# Reading a minibinder's grip on a SnoaL-like domain, one substitution at a time

Target, a SnoaL-like domain-containing protein from Flavobacterium: MKTKILILFLSISLNLLSQNNTDNYKIMLDSAIIINLNRSYDHYNQELKKDIKTDNWKSYISEYSNRLENIYLIDNSYNPFYLNKNKQDLYNFKNVDLYKKKNKKLLKKGINAWKISSNLDNNKLTITIIDFLITFNNGKYNFANGGGSTTIFEYNCNKMSWELIDSIINGI

Starting binder, a 73-residue minibinder: KLAKEPKEIKIEPHPVFDYYVAYLYFEDEDDPDVDFIVAVKVVKDKETGEFSYSVADDRVKKSWIDQVIKLLE

Modelled complex:
Amino acid sequence: MKTKILILFLSISLNLLSQNNTDNYKIMLDSAIIINLNRSYDHYNQELKKDIKTDNWKSYISEYSNRLENIYLIDNSYNPFYLNKNKQDLYNFKNVDLYKKKNKKLLKKGINAWKISSNLDNNKLTITIIDFLITFNNGKYNFANGGGSTTIFEYNCNKMSWELIDSIINGI
Amino acid sequence: KLAKEPKEIKIEPHPVFDYYVAYLYFEDEDDPDVDFIVAVKVVKDKETGEFSYSVADDRVKKSWIDQVIKLLE
Repeated sequence: MKTKILILFLSISLNLLSQNNTDNYKIMLDSAIIINLNRSYDHYNQELKKDIKTDNWKSYISEYSNRLENIYLIDNSYNPFYLNKNKQDLYNFKNVDLYKKKNKKLLKKGINAWKISSNLDNNKLTITIIDFLITFNNGKYNFANGGGSTTIFEYNCNKMSWELIDSIINGI
Repeated sequence: KLAKEPKEIKIEPHPVFDYYVAYLYFEDEDDPDVDFIVAVKVVKDKETGEFSYSVADDRVKKSWIDQVIKLLE
């Protein structure tokens, strides 16, 4: 009985170790998204401090705030992207299946969607976020690229870990 | 994938800031039901008259930016 229980715990531990490697990649994806979110709110707060007293400015700030509160996440295949389960509830990111008929009314108004993609080249993981305005009009989907970010992680062989090297804004 | 040429260019002044936004419309070569739109920010320096630009999409060709600037001149 004790030997069988020990073997079971070892098997569970090995599966958890394999999941940890996958979780490290997912952790870096989620980190790039959170970095971009924090930077977007920082930029919004800098804009808010300008306090220009015109109706156009008030509309601009209101629309900016609304965009930041209504960010949809999609993957490189345009499917819904989800943060790690523990993080998904901490943030107000939204998810949508772009091709479901019930969502076309939403897309006629338009949504801001971050498309998440990554590229591993040697020891560098590059995570690209494209900030799309996605609309559906006249029977067509429109994907308008409004910017985004590039975040780079590099594997440090001495520390045996991935490190954040840089995160830059791609934008107009 | 972007087509070789934009099918339409729309340029609008920003409603708040002193710059233009050009929207380059592309048909997706693989899916006729999808269009891509790429934004180009264009700033005219009031002192020198020179144009500068920024793009979010590195697939944008300089010839397309030159077309935008020519329309603004």

The binder meets two neighbouring areas of the target. One is a helical patch, where the binder's Val16 and Phe17 rest against the target's Asn56, Trp57 and Tyr60, and the backbone of the binder's Pro15 hydrogen-bonds to Asn56. The other is a target strand running from Lys140 to Asn145. Binder residues Asp33, Asp35 and Ile37 pair with it, backbone to backbone.

Along that binder strand, the side chains alternate. Val34 and Phe36 meet the target's phenylalanines, Phe143 and Phe132, while Asp35 and Ile37 meet Lys140, Asn142 and Ala144. At the margin, the binder's Ala56 sits against Gly171 and its Lys41 against Ile172.

Everything below, structures and outcomes alike, is computed by prediction at the binding interface; nothing has been measured. Each round tries substitutions on the working design, which changes only when a variant is predicted to bind better.

## Round 1: Asp35→Leu with Asp57→Lys

True or false: Asp35→Leu plus Asp57→Lys makes the binder a weaker binder of the target?

Prediction: True, it becomes much weaker, and the working design stays as it was. Asp35 starts with a salt bridge to the target's Lys140 and backbone pairing with Tyr141 and Phe143; Asp57 only grazes Asn145. The variant has no reliable predicted placement, so its new contacts can't be read. A likely factor is that leucine is oily and offers Lys140 neither charge nor polarity, though the two substitutions can't be separated.

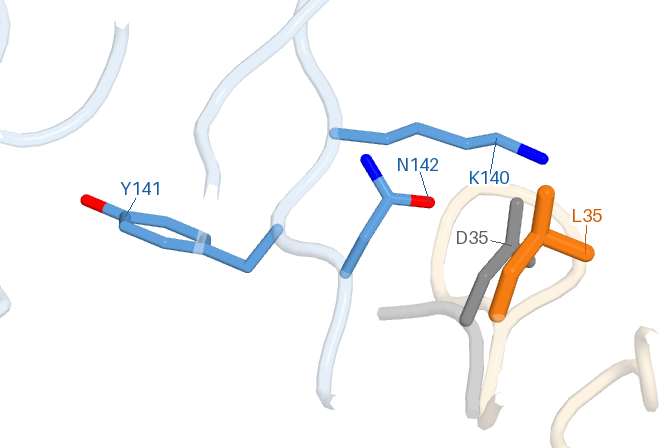
Asp35→Leu near the target's Lys140, Tyr141 and Asn142, with the old side chain in gray, the new one in orange and the target's residues in blue. Here and below, any dashes link polar atoms that lie close in one sampled model; only those that persist from model to model count as bonds in the text.

## Round 2: Val55→Ile with Ala56→Leu

Is the Val55→Ile, Ala56→Leu variant worse at binding the target than the working design?

Prediction: Yes, it is far worse, and it is dropped. In the working design, Ala56 rests on the target's Gly171, and Val55 lightly brushes Gly171 and Ile172. Both replacements are larger and just as oily, so added bulk may be the trouble at this margin. The model can't settle on a pose for the variant, which leaves that as a guess.

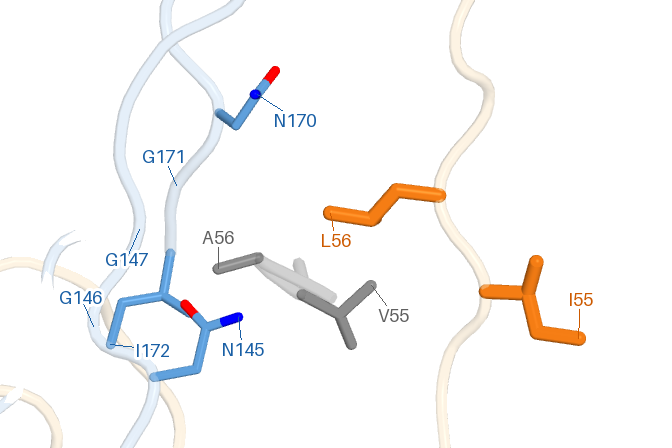
Val55→Ile and Ala56→Leu beside the target's Gly171 and Ile172.

## Round 3: Asp33→Asn with Phe36→Thr

What's the verdict on Asp33→Asn together with Phe36→Thr?

Prediction: Unfavourable, with much weaker binding; neither substitution is kept. Asp33 pairs with the target's Tyr141 through its backbone, and Phe36 lies against Phe132 and Phe143. Threonine is smaller, more polar and not aromatic, so it probably gives those two phenylalanines less to hold. The predicted complex is too uncertain to show what either new residue does, and the share owed to Asn33 is unknown.

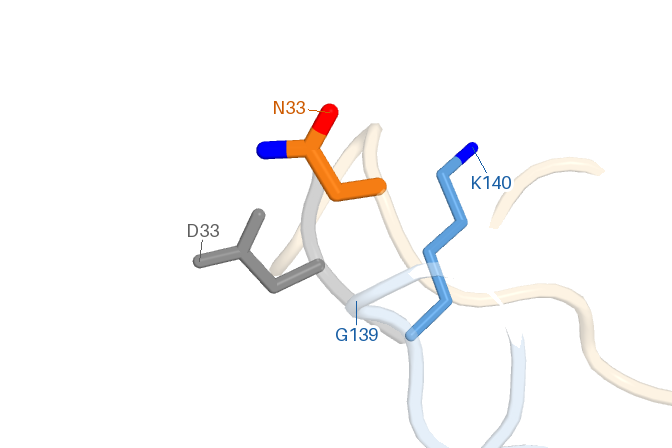
Asp33→Asn near the target's Gly139 and Lys140.

## Round 4: Pro15→His with Phe36→Lys

In a hypothetical where the working design acquires Pro15→His and Phe36→Lys, which direction would binding move?

Prediction: Downward, most likely, and by a wide margin, so the working design is unchanged. Pro15 contributes a backbone hydrogen bond to the target's Asn56, at the other end of the interface from Phe36 and its phenylalanine partners. A charged lysine is a poor match for Phe132 and Phe143, which may account for part of the loss. With no dependable pose, the effect of His15 stays open.

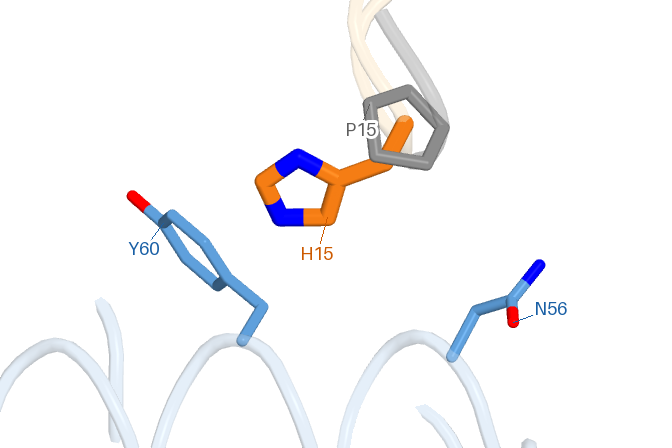
Pro15→His near the target's Asn56 and Tyr60.

## Round 5: Phe17→Ile with Ala56→Gln

Predict the direction in which Phe17→Ile and Ala56→Gln together shift affinity for the target.

Prediction: Downward; affinity likely drops sharply, and the pair is set aside. Phe17 lies against the target's Trp57 and Tyr60, an aromatic side chain among aromatic side chains. Isoleucine stays oily but loses the ring, a plausible reason for the decline. Ala56, meanwhile, touches Gly171, and glutamine is both longer and more polar. The model doesn't place this variant with confidence, so the blame can't be divided.

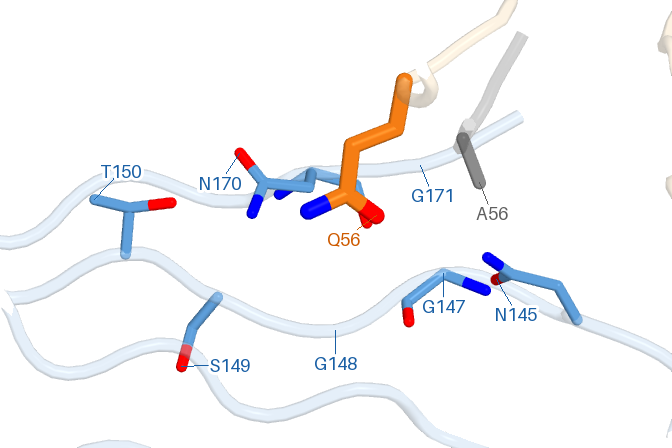
Ala56→Gln near the target's Asn170 and Gly171.

## Round 6: Val16→Leu with Phe36→Ile

True or false: Val16→Leu plus Phe36→Ile makes the binder a weaker binder of the target?

Prediction: True, it becomes far weaker, and the working design stands. Val16 touches Asn56, Trp57 and Tyr60 on the target's helical patch, while Phe36 covers Phe132 and Phe143 on its strands. Isoleucine keeps position 36 oily but removes its aromatic ring, which may matter opposite two phenylalanines. Since the pose is unreliable and both areas change at once, this round can't say which substitution costs more.

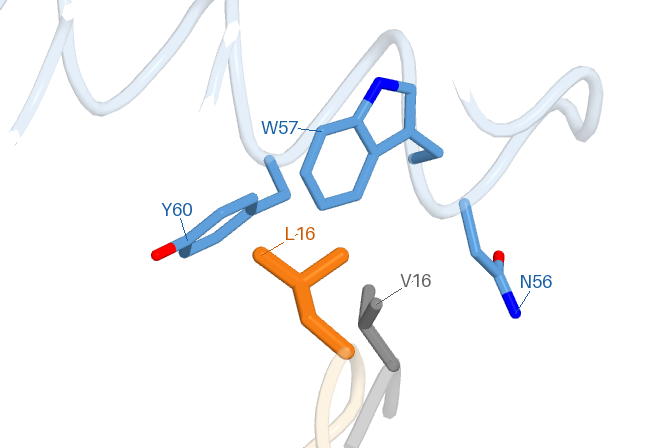
Val16→Leu near the target's Asn56, Trp57 and Tyr60.

## Round 7: Val34→Ala with Lys41→Val

Is the Val34→Ala, Lys41→Val variant worse at binding the target than the working design?

Prediction: Yes, it is much worse, and it isn't carried forward. Val34 sits against the target's Phe143, and Lys41 lies along Ile172. Alanine is smaller than valine, so it likely offers Phe143 less oily surface. Valine at 41 isn't an obvious mismatch for Ile172, and without a trustworthy pose its part in the result remains unexplained.

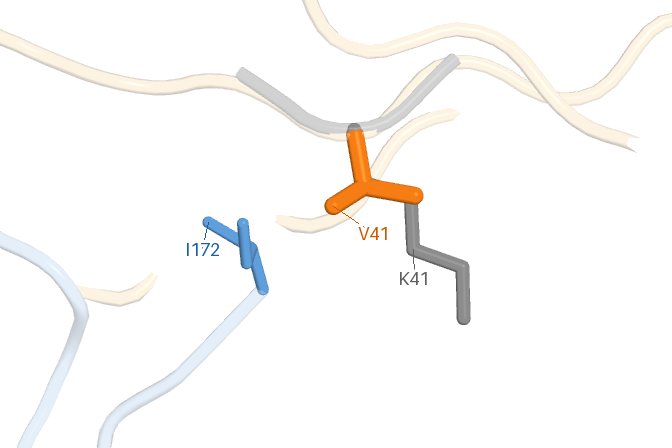
Lys41→Val beside the target's Ile172.

## Round 8: Ile37→Thr with Ser63→Glu

What's the verdict on Ile37→Thr together with Ser63→Glu?

Prediction: Favourable: binding improves, and both substitutions enter the working design. Ile37 touches the target's Asn142 and Ala144, with backbone pairing to Phe143 and Asn145. Thr37 keeps that pairing and the contact with Ala144, and adds a hydrogen bond to Asn142. A small polar side chain plausibly suits the polar asparagine better than an oily one does.

Residue 63 has no steady contact with the target before or after, so the interface change points to Thr37, though no variant tests it alone. Asp35 also rests more closely on Lys140.

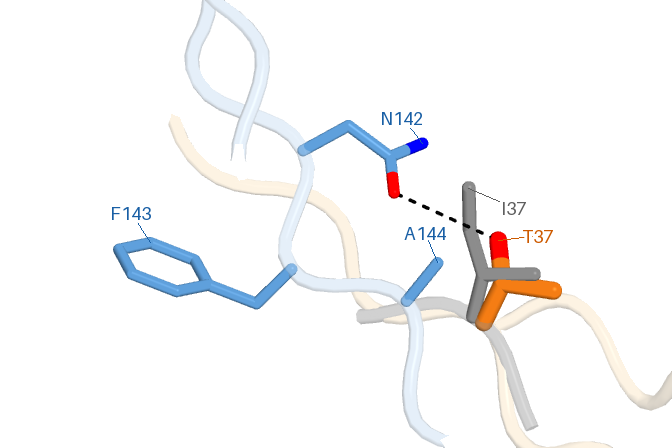
Ile37→Thr beside the target's Asn142, Phe143 and Ala144.

## Round 9: Val16→Lys with Pro32→Glu

In a hypothetical where the working design acquires Val16→Lys and Pro32→Glu, which direction would binding move?

Prediction: Downward, most likely, and steeply; the working design keeps Val16 and Pro32. Val16 nestles against the target's Asn56, Trp57 and Tyr60, where a long, charged lysine probably fits less well than a compact oily residue. Pro32 has only a glancing contact with Lys140. A glutamate there carries the opposite charge to that lysine, yet any benefit isn't enough to rescue the pair. The variant's own contacts are too uncertain to interpret.

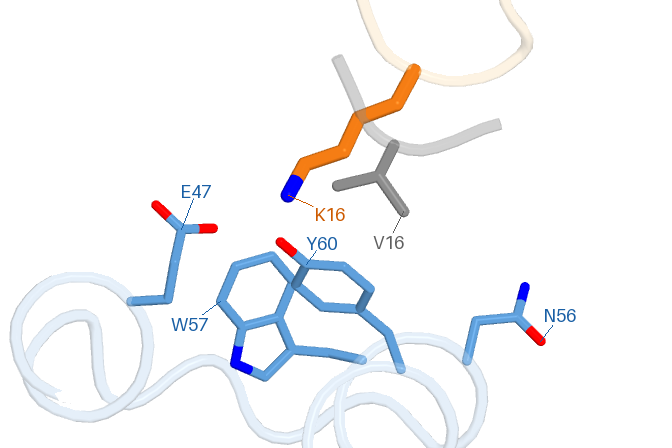
Val16→Lys near the target's Glu47, Asn56, Trp57 and Tyr60.

## Round 10: Val16→Leu

Predict the direction in which Val16→Leu, on its own, shifts affinity for the target.

Prediction: Downward; affinity likely drops, and Val16 stays. This time the pose is readable and the substitution stands alone. Val16 touches Asn56, Trp57 and Tyr60, whereas Leu16 keeps Asn56 and Tyr60 but loses Trp57. Leucine is just as oily, so the likelier issue is its larger size and different shape. The predicted loss is clear, but smaller than when the same substitution came with Phe36→Ile.

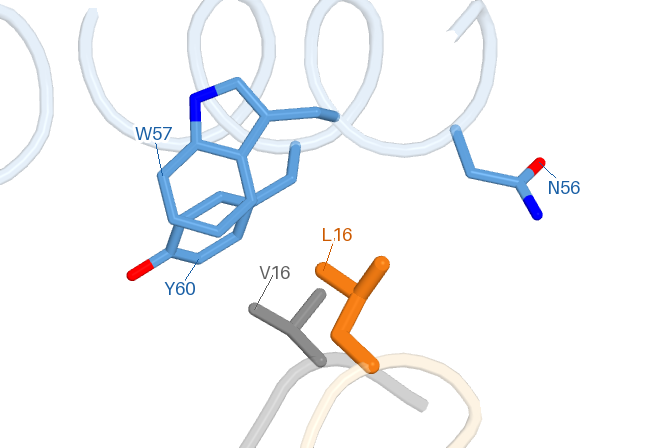
Val16→Leu near the target's Asn56, Trp57 and Tyr60.

## Round 11: Pro15→Thr with Thr37→Ile

True or false: Pro15→Thr plus Thr37→Ile makes the binder a weaker binder of the target?

Prediction: True, it becomes much weaker, so Pro15 and Thr37 both remain. Thr37→Ile restores the starting residue, and isoleucine can't make the side-chain hydrogen bond that Thr37 makes to the target's Asn142. That fits the earlier gain at this position. Pro15 has only a slight contact with Asn56 in the current working design. The variant lacks a dependable pose, and the drop can't be assigned to one substitution.

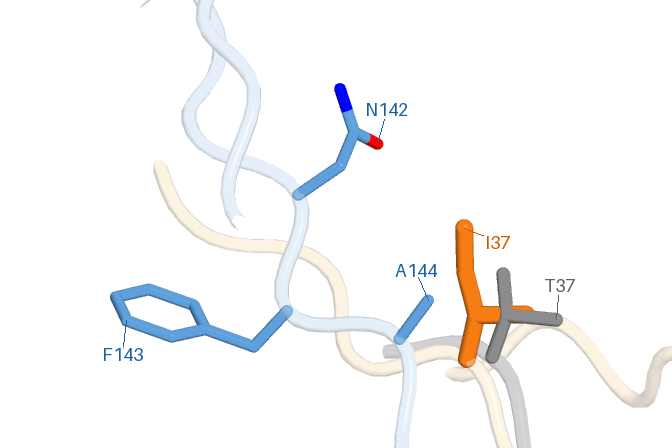
Thr37→Ile beside the target's Asn142, Phe143 and Ala144.

## Round 12: Asp33→Gly with Val34→Thr

Is the Asp33→Gly, Val34→Thr variant worse at binding the target than the working design?

Prediction: Yes, it is far worse, and the working design holds. Asp33 pairs with the target's Tyr141 through its backbone, and its neighbour Val34 rests on Phe143. Threonine is close to valine in size but more polar, so it probably suits the oily phenylalanine less. Glycine removes the side chain at 33 altogether. Which change hurts more is hidden by the lack of a firm pose.

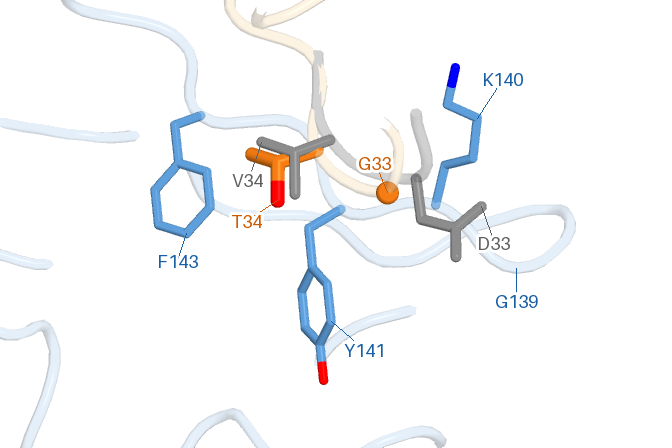
Asp33→Gly and Val34→Thr near the target's Gly139, Lys140, Tyr141 and Phe143.

## Round 13: Phe17→Val with Ser54→Phe

What's the verdict on Phe17→Val together with Ser54→Phe?

Prediction: Unfavourable, with much weaker binding; both substitutions are rejected. Phe17 covers the target's Trp57 and Tyr60, while Val17 has no lasting contact with the target, plausibly because it is smaller and has no ring. At the other position, Ser54's side chain hydrogen-bonds to the backbone of Gly171. Phe54 still touches Gly171 but loses that bond. Both losses could contribute, and the round doesn't separate them.

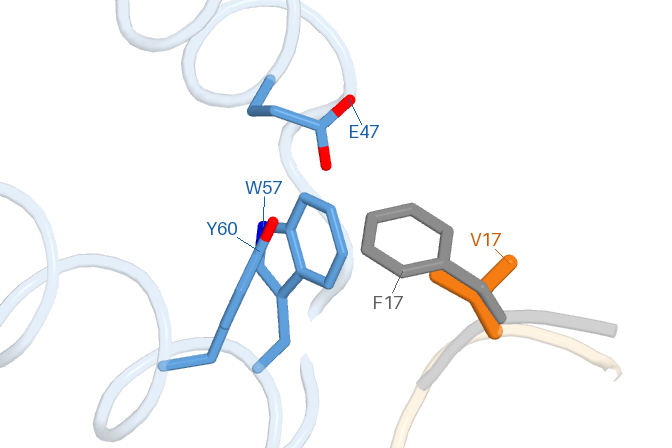
Phe17→Val near the target's Glu47, Trp57 and Tyr60.

## Round 14: Asp35→Thr

In a hypothetical where the working design acquires Asp35→Thr, which direction would binding move?

Prediction: Upward, most likely, and Thr35 joins the working design. Asp35 has a salt bridge with the target's Lys140, which Thr35 gives up. In exchange, the threonine side chain hydrogen-bonds to Asn142 and to the backbone of Tyr141, while the backbone pairing with Tyr141 and Phe143 persists. An uncharged polar side chain seems to suit this stretch better than a charged one. Because this substitution is alone, the predicted gain belongs to it.

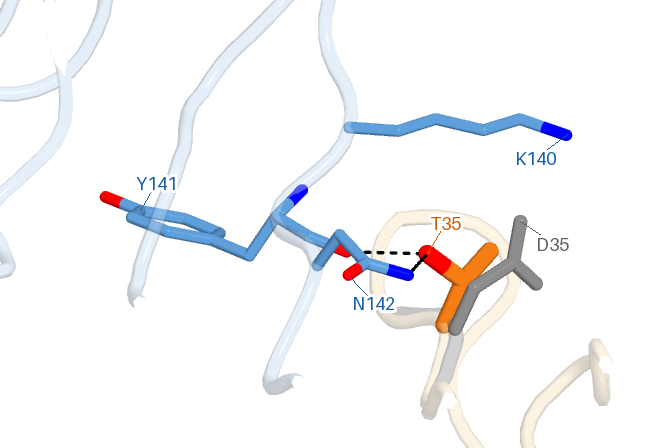
Asp35→Thr beside the target's Lys140, Tyr141 and Asn142.

## Round 15: Val16→Ile with Lys41→Glu

Predict the direction in which Val16→Ile and Lys41→Glu together shift affinity for the target.

Prediction: Downward; affinity likely falls a long way, and neither substitution is kept. The contacts offer no explanation. Ile16 still touches Asn56, Trp57 and Tyr60, as Val16 does, and Glu41 still lies against Ile172, as Lys41 does. Isoleucine is slightly larger than valine, and glutamate reverses lysine's charge, but nothing here shows which change matters.

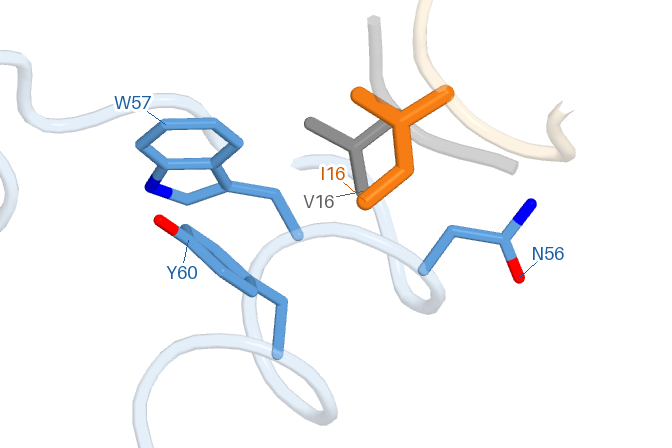
Val16→Ile near the target's Asn56, Trp57 and Tyr60.

## Round 16: Phe17→Val with Ala56→Lys

True or false: Phe17→Val plus Ala56→Lys makes the binder a weaker binder of the target?

Prediction: True, it becomes far weaker, and the working design is unaltered. Phe17 again supplies the aromatic contact with the target's Trp57 and Tyr60, which the smaller, ringless valine probably can't replace. Ala56 rests on Gly171, and lysine there is much longer and charged. The model finds no convincing pose, so the two possible costs stay entangled.

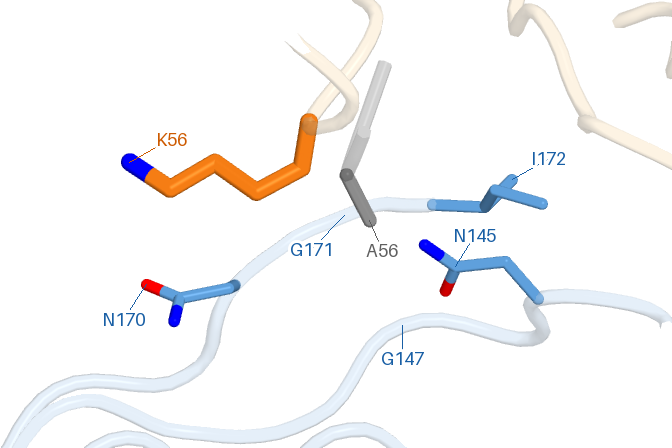
Ala56→Lys near the target's Asn145, Asn170, Gly171 and Ile172.

## Round 17: Val16→Thr with Asp33→Glu

Is the Val16→Thr, Asp33→Glu variant worse at binding the target than the working design?

Prediction: Yes, it is worse, though not as drastically as many of the other pairs, and it is discarded. Val16 touches Asn56, Trp57 and Tyr60; Thr16 has no steady contact with any of them, perhaps because it is more polar. Glu33 keeps the backbone pairing with Tyr141.

Elsewhere, Pro15 loses its backbone hydrogen bond to Asn56, and Asp57 loses one to Asn145. New contacts from Val21 to Ile172, Ala39 to Asn145 and Ala56 to Asn170 don't make up the difference.

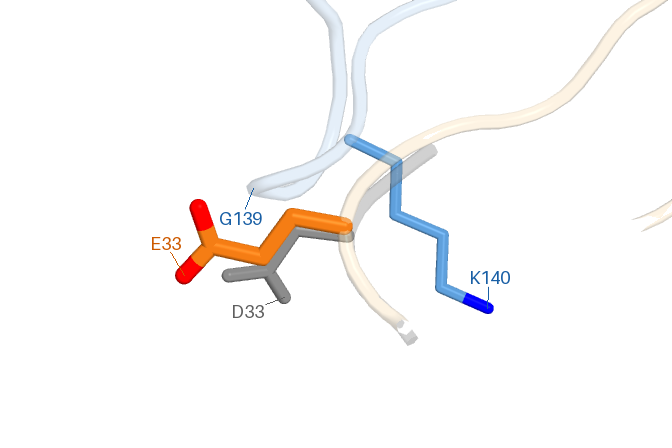
Asp33→Glu near the target's Gly139 and Lys140.

## Round 18: Val34→Ile with Phe36→Trp

What's the verdict on Val34→Ile together with Phe36→Trp?

Prediction: Favourable: binding improves, and both substitutions are carried forward. Val34 and Phe36 each rest on the target's Phe143 in the working design. Ile34 keeps that contact, and Trp36 touches Phe132 as well as Phe143. Larger oily and aromatic side chains plausibly give the phenylalanines more surface to meet. The two arrive together, so the gain can't be split between them.

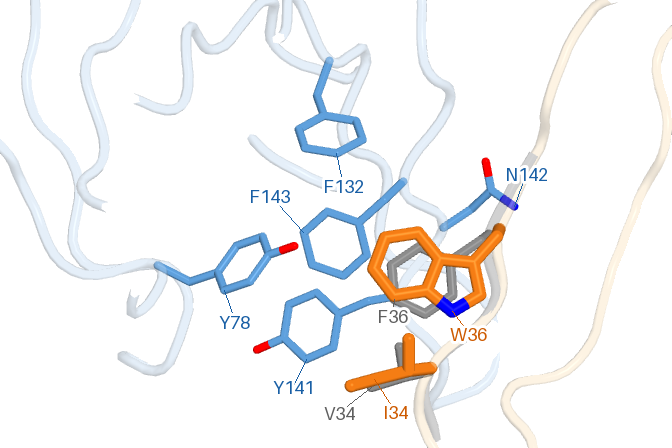
Val34→Ile and Phe36→Trp near the target's Phe132 and Phe143.

## The final design

The last working design is also the best overall, with binding predicted to be far stronger than the starting binder's. It carries Val34→Ile, Asp35→Thr, Phe36→Trp, Ile37→Thr and Ser63→Glu.

Final binder: KLAKEPKEIKIEPHPVFDYYVAYLYFEDEDDPDITWTVAVKVVKDKETGEFSYSVADDRVKKEWIDQVIKLLE

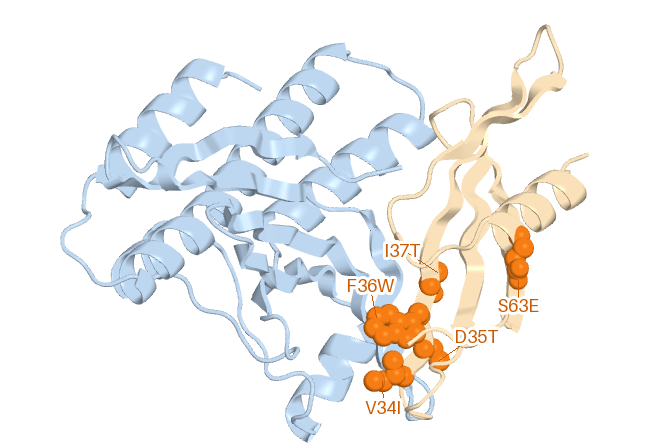
The whole final complex, with the target in pale blue, the binder in pale orange and the side chains that differ from the start as orange spheres.

## What this target wants from a binder

The predictions favor a binder strand whose neighbouring side chains do different jobs. Positions 34 and 36 face the target's Phe143 and Phe132 and call for oily bulk, with an aromatic ring at 36. Isoleucine and tryptophan do well there as a pair. Smaller or more polar choices at 34, and threonine, lysine or isoleucine at 36, appear only in losing pairs, so their separate costs are uncertain.

Positions 35 and 37 favor small, uncharged polar side chains that can reach Asn142. Thr35 has the firmest support because it is tested alone, and it shows that a salt bridge to Lys140 isn't essential. Thr37 is supported by its new hydrogen bond, but it arrives with a change at 63.

On the helical patch, valine is the best residue tried at 16. Leucine alone is predicted to be worse, while lysine, isoleucine and threonine fail in company. Phenylalanine looks valuable at 17, against Trp57 and Tyr60, since every pair that replaces it with a smaller, ringless residue falls far behind.

At the margins, the advice is more cautious. Keeping Pro15, Asp33, Lys41 and a small Ala56 is the safer course, because every variant that changes them loses, but always alongside another substitution. Above all, the predictions warn against putting charge or polarity opposite the phenylalanines, and against trading away the aromatic contact at 17.